The target, a Nonomuraea protein of peptidase inhibitor family I36: MNLSRSTAVALAAIAMTGPLLSTAGPAAARSASAWNCTSLSGSSDSTSDKGGRDVWAECHKGNEWVRAYFRAYKETLELEDHHGSDPNSVVAYLTVAGVGTARFEGAGLRDRSYDEGKAVSVKVCTSDSSTKVCHTQGGGRT

The starting design, a 66-residue minibinder: NDDALEMILSEAKAAEISLKNLFKDYIASGGSEEALQAIIDNIEAHMIRMPKYMSEYIESLKKELQ

In silico complex, binder last:
Amino acid sequence: MNLSRSTAVALAAIAMTGPLLSTAGPAAARSASAWNCTSLSGSSDSTSDKGGRDVWAECHKGNEWVRAYFRAYKETLELEDHHGSDPNSVVAYLTVAGVGTARFEGAGLRDRSYDEGKAVSVKVCTSDSSTKVCHTQGGGRT
Amino acid sequence: NDDALEMILSEAKAAEISLKNLFKDYIASGGSEEALQAIIDNIEAHMIRMPKYMSEYIESLKKELQ
């Protein structure tokens, strides 16, 4: 393809809005030697809980990924494990200022009750094994 | 109901932020194939999640019509 780098980026952005993402086809065996977490993780103001902030920690290795997502609205934690052979191996830690840290294992949606206005961080780990990769993301708030 | 809509809206915001970060990485890499693949992988993860949330929201709206 004889497209400039700017054109390639623009096409990727446009592709998010359309079904032509039918694309990648035979790229199934893309080498994914390392987990990437930082660029995929973040925080933002809650849309439905004024003053609250959501925070998510997400790691990808190619098309495998784990995520822990704290949403301030109703104070839920969602763990996702798209990790192939061990779908229940994801581990996450939810730290709430003034309360402490709770550990969660396995995909699913949970809720907890916390006082409002507390700083929140989440840590996601790819597994509970010694070869795990973990990422901690701050910026949440109850 | 509000729970299903929140999942949709929060996921859309998270996807926007992650994609912007990945585009910054792509520019910083000089347009590397690895960085472009990371963008594609991120979009594909979003496409796995969003239909589930949208289906839940549609079901909640159908119940409101009863």
């Amino acid at each position: 393809m004889n497209l400039s780098r700017s054109t390639a980026v623009a096409l990727a952005a446009i592709a998010m809005t359309g079904p032509l993402l039918s694309t990648a086809g035979p790229a199934a065996a893309r080498s994914a030697s390392a987990w990437n977490c930082t660029s995929l993780s973040g925080s933002s103001d809650s849309t439905s809980d004024k003053g609250g902030r959501d925070v998510w920690a997400e790691c990808h290795k190619g098309n495998e990924w784990v995520r822990a997502y704290f949403r301030a609205y109703k104070e839920t934690l969602e763990l996702e494990d798209h990790h192939g052979s061990d779908p229940n191996s994801v581990v996450a830690y939810l730290t709430v200022a003034g309360v402490g840290t709770a550990r969660f294992e396995g995909a699913g949606l949970r809720d907890r009750s916390y006082d409002e206005g507390k700083a929140v961080s989440v840590k996601v780990c790819t597994s509970d094994s010694s070869t795990k990769v973990c990422h901690t993301q701050g910026g949440g708030r109850t | 109901n509000d729970d299903a809509l929140e999942m949709i809206l929060s996921e859309a915001k998270a996807a926007e932020i992650s994609l912007k970060n990945l585009f910054k990485d792509y520019i910083a890499s000089g347009g590397s194939e690895e960085a472009l693949q990371a963008i594609i992988d991120n979009i594909e993860a979003h496409m796995i999640r969003m239909p589930k949330y949208m289906s839940e929201y549609i079901e909640s709206l159908k119940k409101e019509l009863q």

The binder lays two helices across a sheet that exposes the target's aromatic Trp56, Trp65 and Tyr69, basic Arg67 and Arg71, and acidic Glu58, Glu78 and Glu80. Target Ser39 and Leu40 flank one side, and a loop bearing Tyr73 and Lys74 flanks the other.

All structures and binding effects here are computed, not measured. Each design is made from, and compared with, the best so far, called the incumbent.

## Design 1

In helix 1, Met7 rests on target Arg71, Glu11 forms a salt bridge with target Arg67, and Ile17 lies against target Trp56. What follows from Met7 to Gln, Glu11 to Tyr and Ile17 to Arg?

Result: The trio is predicted to destabilize the complex greatly. No reliable pose emerges, perhaps because a charge pair and two hydrophobic contacts are disturbed together.

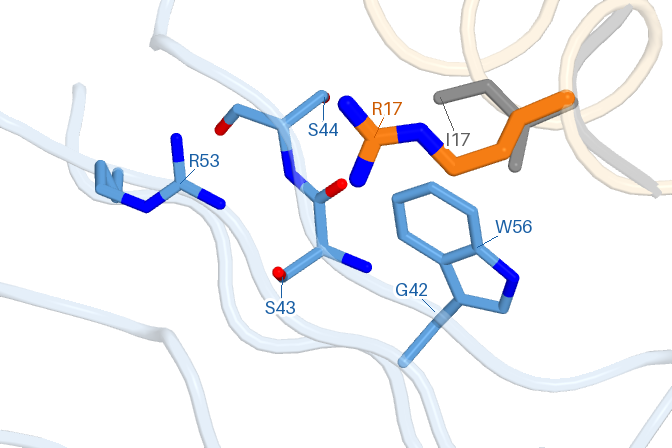
Ile17 to Arg overlaid on the incumbent's pose, with the old side chain gray, the new one orange, and target residues, including Ser44 and Trp56, blue. These views use one predicted model apiece and draw its polar contacts as dashes; the discussion ignores those that don't recur across predictions.

## Design 2

Loop residue Asp2 grazes target Tyr73, Met7 meets target Arg71, and Met47 in helix 2 brushes target Leu21. How do Asp2 to Phe, Met7 to His and Met47 to Ile fare?

Result: They are predicted to destabilize the complex. Phe2 lies against target Ser48 and Tyr73, His7 hydrogen-bonds to Arg71, and Ile47 has no lasting partner. The binder shifts and its Asp41 loses a salt bridge to target Arg30, so losses elsewhere may outweigh these gains.

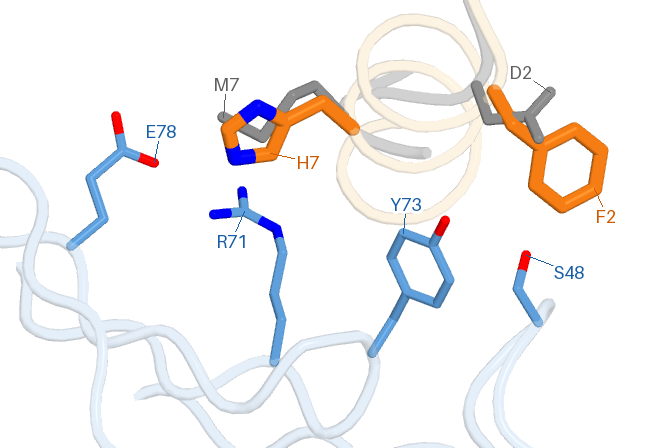
Met7 to His and Asp2 to Phe, with target Ser48, Arg71 and Tyr73.

## Design 3

Asp25, late in helix 1, hydrogen-bonds to target Ser39. What does Asp25 to Pro do?

Result: Strong destabilization is predicted. The bond disappears and the binder moves. Proline lacks a backbone amide hydrogen, so it probably also disrupts the helix.

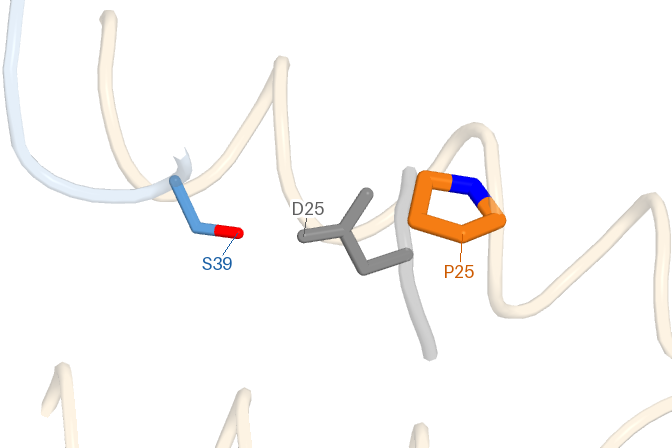
Asp25 to Pro beside target Ser39.

## Design 4

Lys13 in helix 1 touches target Ser44, while Asp25 and helix 2's Tyr53 hydrogen-bond to target Ser39 and Glu78, respectively. What about Lys13 to Phe, Asp25 to Asn and Tyr53 to Phe?

Result: This set is predicted to destabilize the complex severely, leaving the binder's placement uncertain. Phenylalanine lacks the hydroxyl that bonds to Glu78, though any of the mutations could be responsible.

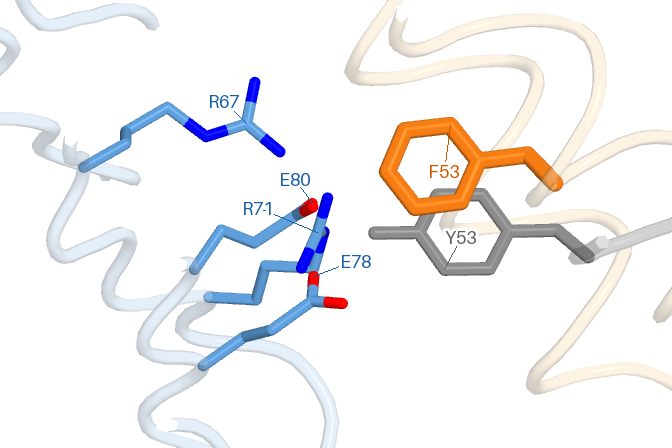
Tyr53 to Phe near target Arg67, Glu78 and Glu80.

## Design 5

Asp2 skims target Tyr73, Ile17 sits on target Trp56, and Glu44 in helix 2 has no regular target partner. Where do Asp2 to Ala, Ile17 to Thr and Glu44 to Asn lead?

Result: The predicted complex is destabilized. Ala2 and Thr17 keep the old contacts, and Asn44 just reaches target Asn63. The pose shifts, adding polar contacts but breaking the bridge from Asp41 to target Arg30. The smaller, more polar threonine may also cover the tryptophan less well.

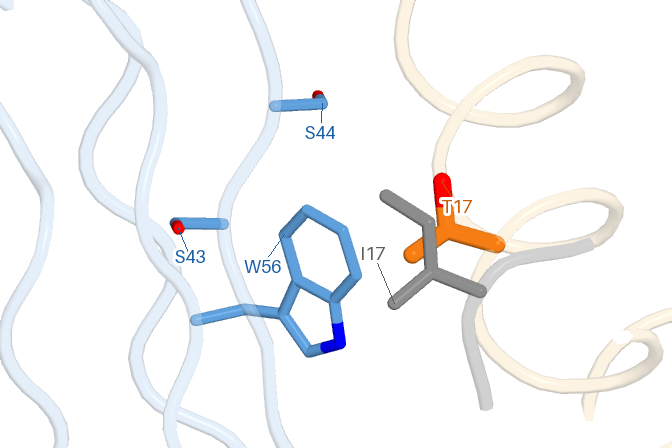
Ile17 to Thr with target Ser43, Ser44 and Trp56.

## Design 6

Gly30, in the loop between the helices, makes no sustained target contact. Does Gly30 to Phe matter?

Result: It is predicted to destabilize the complex greatly, and no dependable pose is found. Glycine allows backbone angles that other residues resist, which this turn may need.

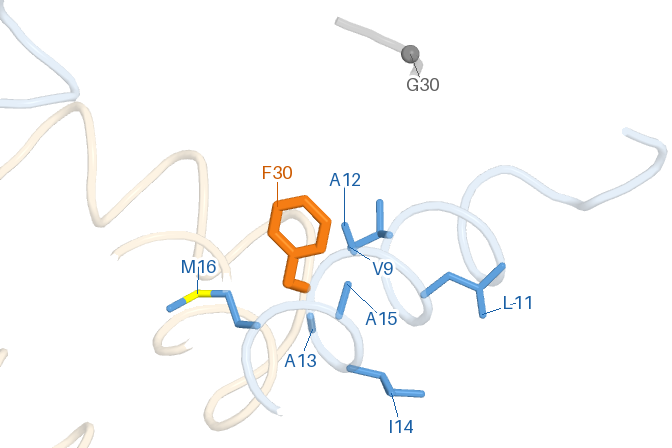
Gly30 to Phe overlaid on the incumbent's pose, near target Leu11, Ile14 and Met16.

## Design 7

Along helix 1, Glu6 contacts target Ser48 and Tyr73, Glu11 pairs with target Arg67, and Ala14 nestles against target Trp56 and Tyr69. What comes of Glu6 to Gln, Glu11 to Gln and Ala14 to Phe?

Result: The prediction is a large destabilization, with no trustworthy pose. Phenylalanine may not fit where a methyl group does, and the lost charges could also contribute.

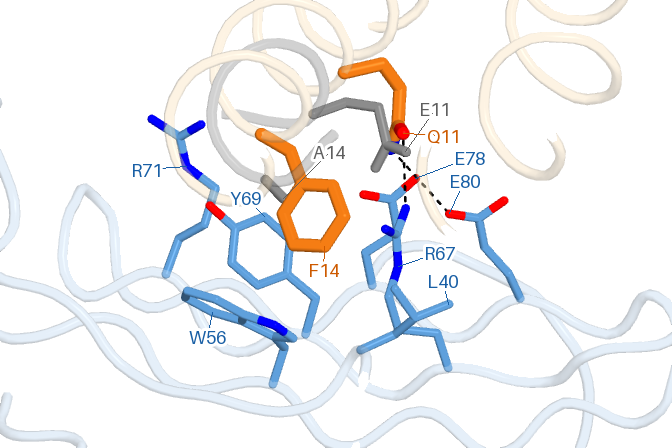
Ala14 to Phe and Glu11 to Gln, with target Trp56, Arg67 and Tyr69.

## Design 8

Glu6 hydrogen-bonds to target Ser48 and leans on target Tyr73, but lies near the like charge of target Asp54. How does Glu6 to Ser change the balance?

Result: This mutation is predicted to destabilize the complex sharply. The binder cannot be placed with confidence. Serine is probably too short to keep contacts that outweigh the repulsion.

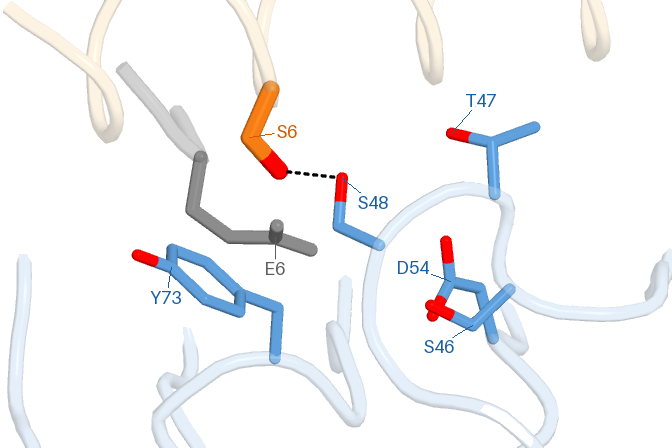
Glu6 to Ser among target Ser48, Asp54 and Tyr73.

## Design 9

Glu11 forms a salt bridge with target Arg67, in a region carrying both charges. What happens with Glu11 to Lys?

Result: The model predicts heavy destabilization and settles on no clear pose. Lysine probably turns attraction to the target's arginines into repulsion.

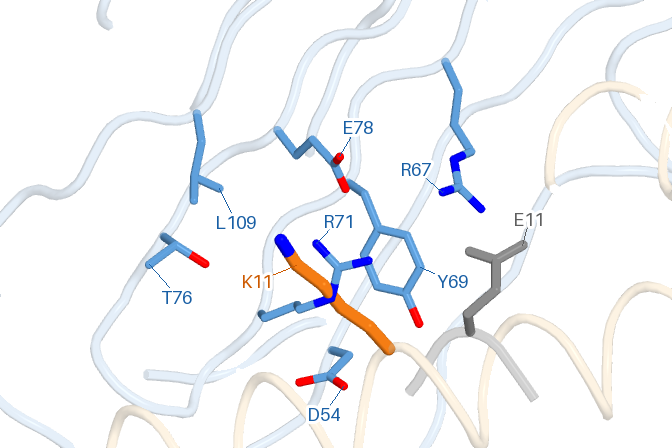
Glu11 to Lys overlaid on the incumbent's pose, near target Arg67, Arg71 and Glu78.

## Design 10

Ala38 in helix 2 has no persistent target contact. What is the effect of Ala38 to Gly?

Result: Predicted stability is about unchanged, and the incumbent stays. The pose shifts, but Gly38 also lacks a partner, suggesting that the methyl group contributes little.

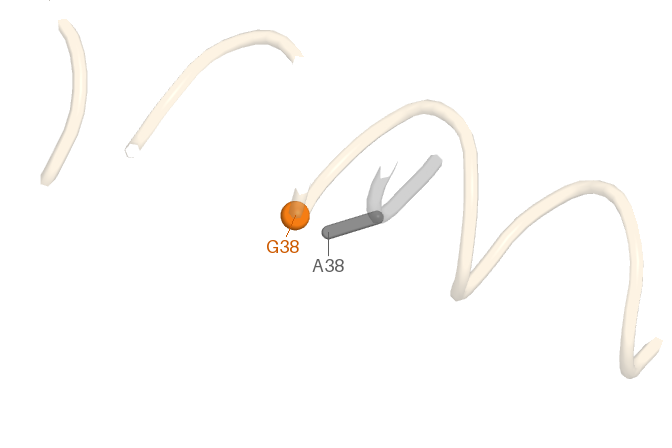
Ala38 to Gly, with no target residue near enough to draw.

## Design 11

Asp2 grazes target Tyr73, and helix 1's Asp3 pairs with target Lys74. Arg49 in helix 2 bridges target Glu58 and Glu80 while lying against target Trp65 and Arg67. What do Asp2 to Asn, Asp3 to His and Arg49 to Trp bring?

Result: Together they are predicted to destabilize the complex greatly. In a shifted pose, Asn2 rests on Tyr73, His3 brushes it, and Trp49 meets target Trp65 and His82. Aromatic packing apparently cannot replace the lost salt bridges.

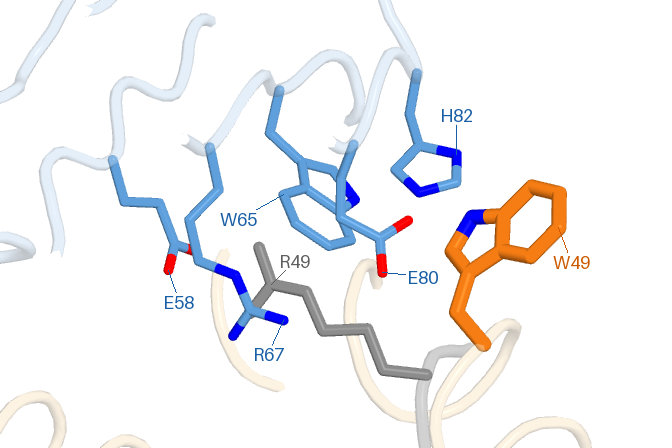
Arg49 to Trp with target Glu58, Trp65, Glu80 and His82.

## Design 12

Ser18 in helix 1 hydrogen-bonds to the backbone of target Leu40, while Glu16 (helix 1) and Leu65 (helix 2) have no lasting target contact. How about Glu16 to Lys, Ser18 to Gln and Leu65 to Asn?

Result: The combination is predicted to stabilize the complex, and all three mutations pass into the new incumbent. Gln18 keeps the backbone bond, presses against Leu40 and hydrogen-bonds to target Glu58. Lys16 and Asn65 remain unengaged.

As the binder shifts, Glu11 gains a salt bridge to target Arg71, Lys13 bonds to target Asp45's backbone, and Tyr53 bonds to target Arg67. Glutamine's reach is a plausible cause, but it is not tested alone.

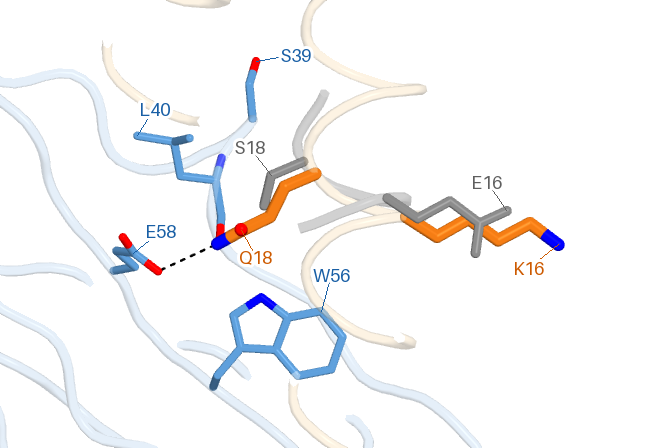
Ser18 to Gln and Glu16 to Lys, with target Leu40, Trp56 and Glu58.

## Design 13

Asn1, at the binder's tip, has no consistent target partner. What does Asn1 to Asp offer?

Result: The complex is predicted to be about as stable, so the mutation is dropped. Asp1 hydrogen-bonds to target Tyr73 and pairs with target Lys74, but ordering a loose terminus may cost what these contacts return.

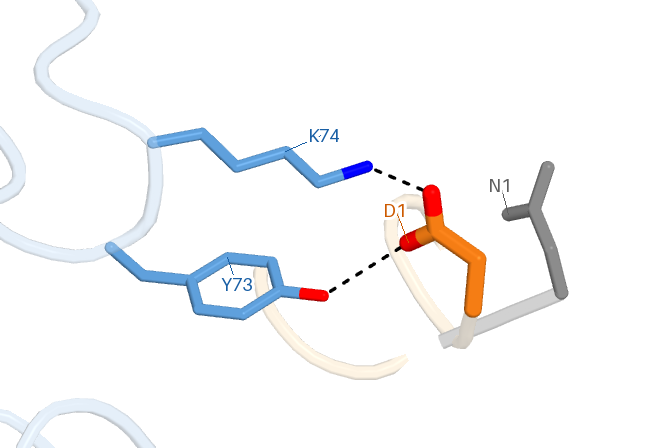
Asn1 to Asp beside target Tyr73 and Lys74.

## Design 14

In the incumbent, helix 2's Asp41 rests against target Gly62. Does Asp41 to Asn make a difference?

Result: Little change in stability is predicted, and the incumbent holds. Asn41 adds a hydrogen bond to Gly62's backbone, which may merely replace one to water.

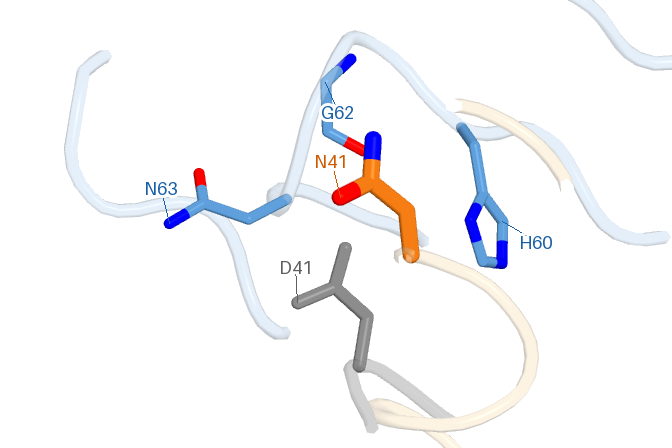
Asp41 to Asn with target His60, Gly62 and Asn63.

## Design 15

Ala12, midway along helix 1, does not steadily touch the target. What should we expect from Ala12 to Pro?

Result: Proline is predicted to destabilize the complex severely, with no convincing pose. It probably distorts the helix that carries much of the interface.

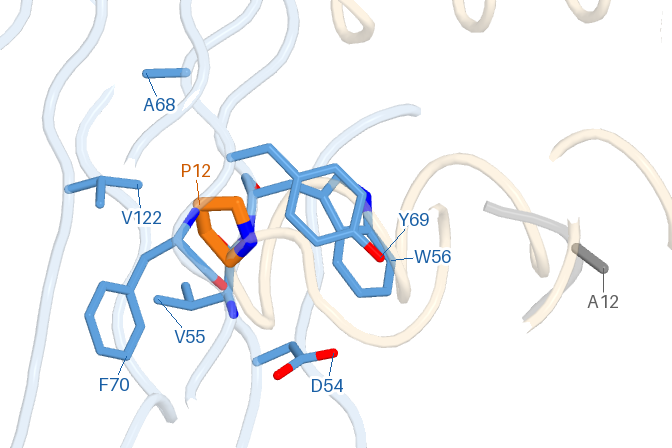
Ala12 to Pro overlaid on the incumbent's pose, near target Trp56 and Tyr69.

## Design 16

Leu9 in helix 1 touches target Thr47, Asp25 bonds to target Ser39, and Asp41 meets target Gly62. How do Leu9 to Ile, Asp25 to Glu and Asp41 to Asn compare?

Result: They leave predicted stability much the same and are not kept. Each retains its partner, and Asn41 adds a bond to Gly62's backbone and contact with target Asn63. Similar side chains seem to do similar work here.

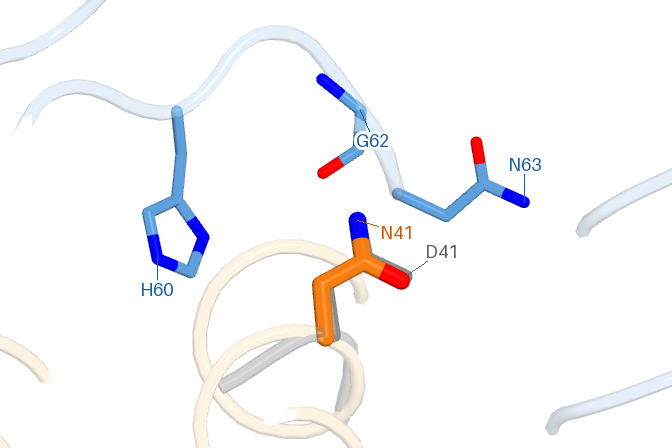
Asp41 to Asn beside target Gly62 and Asn63.

## Design 17

Met7 lies on target Arg71, Arg49 bridges target Glu58 and Glu80, and Tyr53 bonds to target Arg67 and Glu78. What follows from Met7 to Arg, Arg49 to Lys and Tyr53 to Gln?

Result: These mutations are predicted to destabilize the complex greatly. Arg7 pairs with Glu78 but faces positive Arg71, Lys49 keeps only the Glu80 bridge, and Gln53 disengages. Binder Ile48 also leaves target Trp65. The thinner polar network is a likely cause, though the blame cannot be divided.

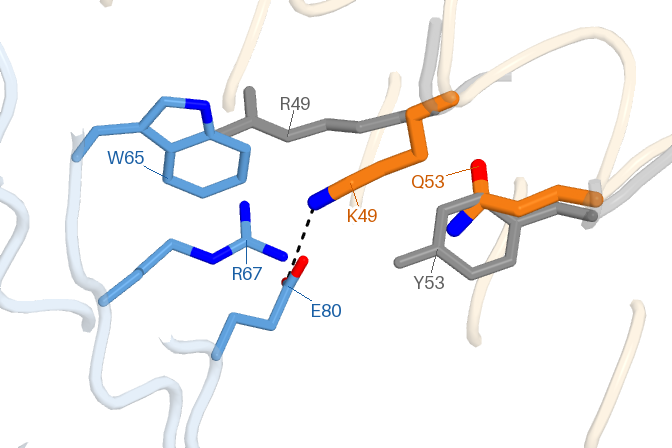
Arg49 to Lys and Tyr53 to Gln, with the incumbent overlaid on the new pose, near target Trp65, Arg67 and Glu80.

## Design 18

Asp3 now hydrogen-bonds to target Tyr73, besides touching and forming a salt bridge with target Lys74. What does Asp3 to Val do?

Result: Valine is predicted to stabilize the complex and is carried forward. It loses both polar interactions but still lies against Lys74. Elsewhere, binder Met7 reaches target Leu109 and binder Lys52 pairs with target Glu80, while binder Asn21 leaves target Ser39. An exposed salt bridge may be worth little, although the local contacts do not explain the gain.

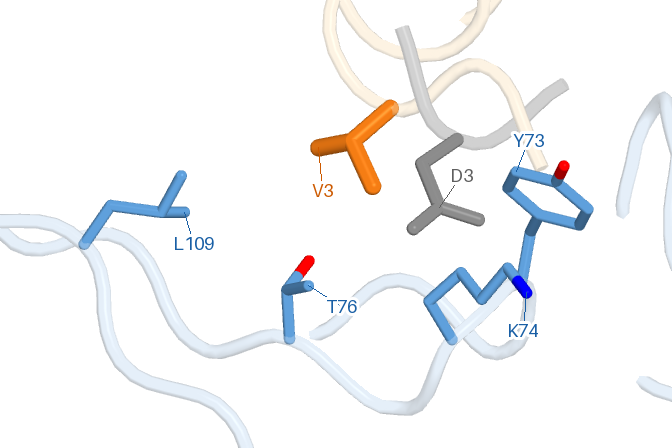
Asp3 to Val with target Tyr73, Lys74 and Leu109.

## What the target wants

The best overall is Design 18: NDVALEMILSEAKAAKIQLKNLFKDYIASGGSEEALQAIIDNIEAHMIRMPKYMSEYIESLKKENQ

With Asp3 to Val, Glu16 to Lys, Ser18 to Gln and Leu65 to Asn, it is predicted to form a far more stable complex than the starting design, and its interface is modelled with confidence.

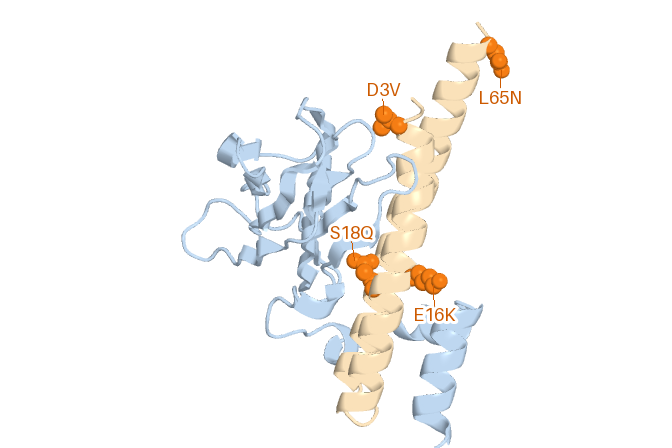
The final complex, with the target pale blue, the binder pale orange, and side chains that differ from the start as orange spheres.

On the binder's helix 1, the predictions favor valine over aspartate at position 3, glutamate at 6 for target Ser48 and Tyr73, and an acid at 11 for target Arg67 and Arg71. Less certainly, since the evidence comes from combined mutations, they favor methionine at 7, a small residue at 14 and a hydrophobic one at 17 over target Trp56, and glutamine at 18 between target Leu40 and Glu58. Either acid appears to serve at 25.

On helix 2, with the same caution, they favor Arg49 and Tyr53, whose side chains each engage several charged target residues. Extra polar contacts from binder positions 1 and 41 bring no clear predicted gain.

The predictions argue against proline in helix 1, a short side chain at 6, a positive charge at 11, and bulk in place of the binder's Gly30.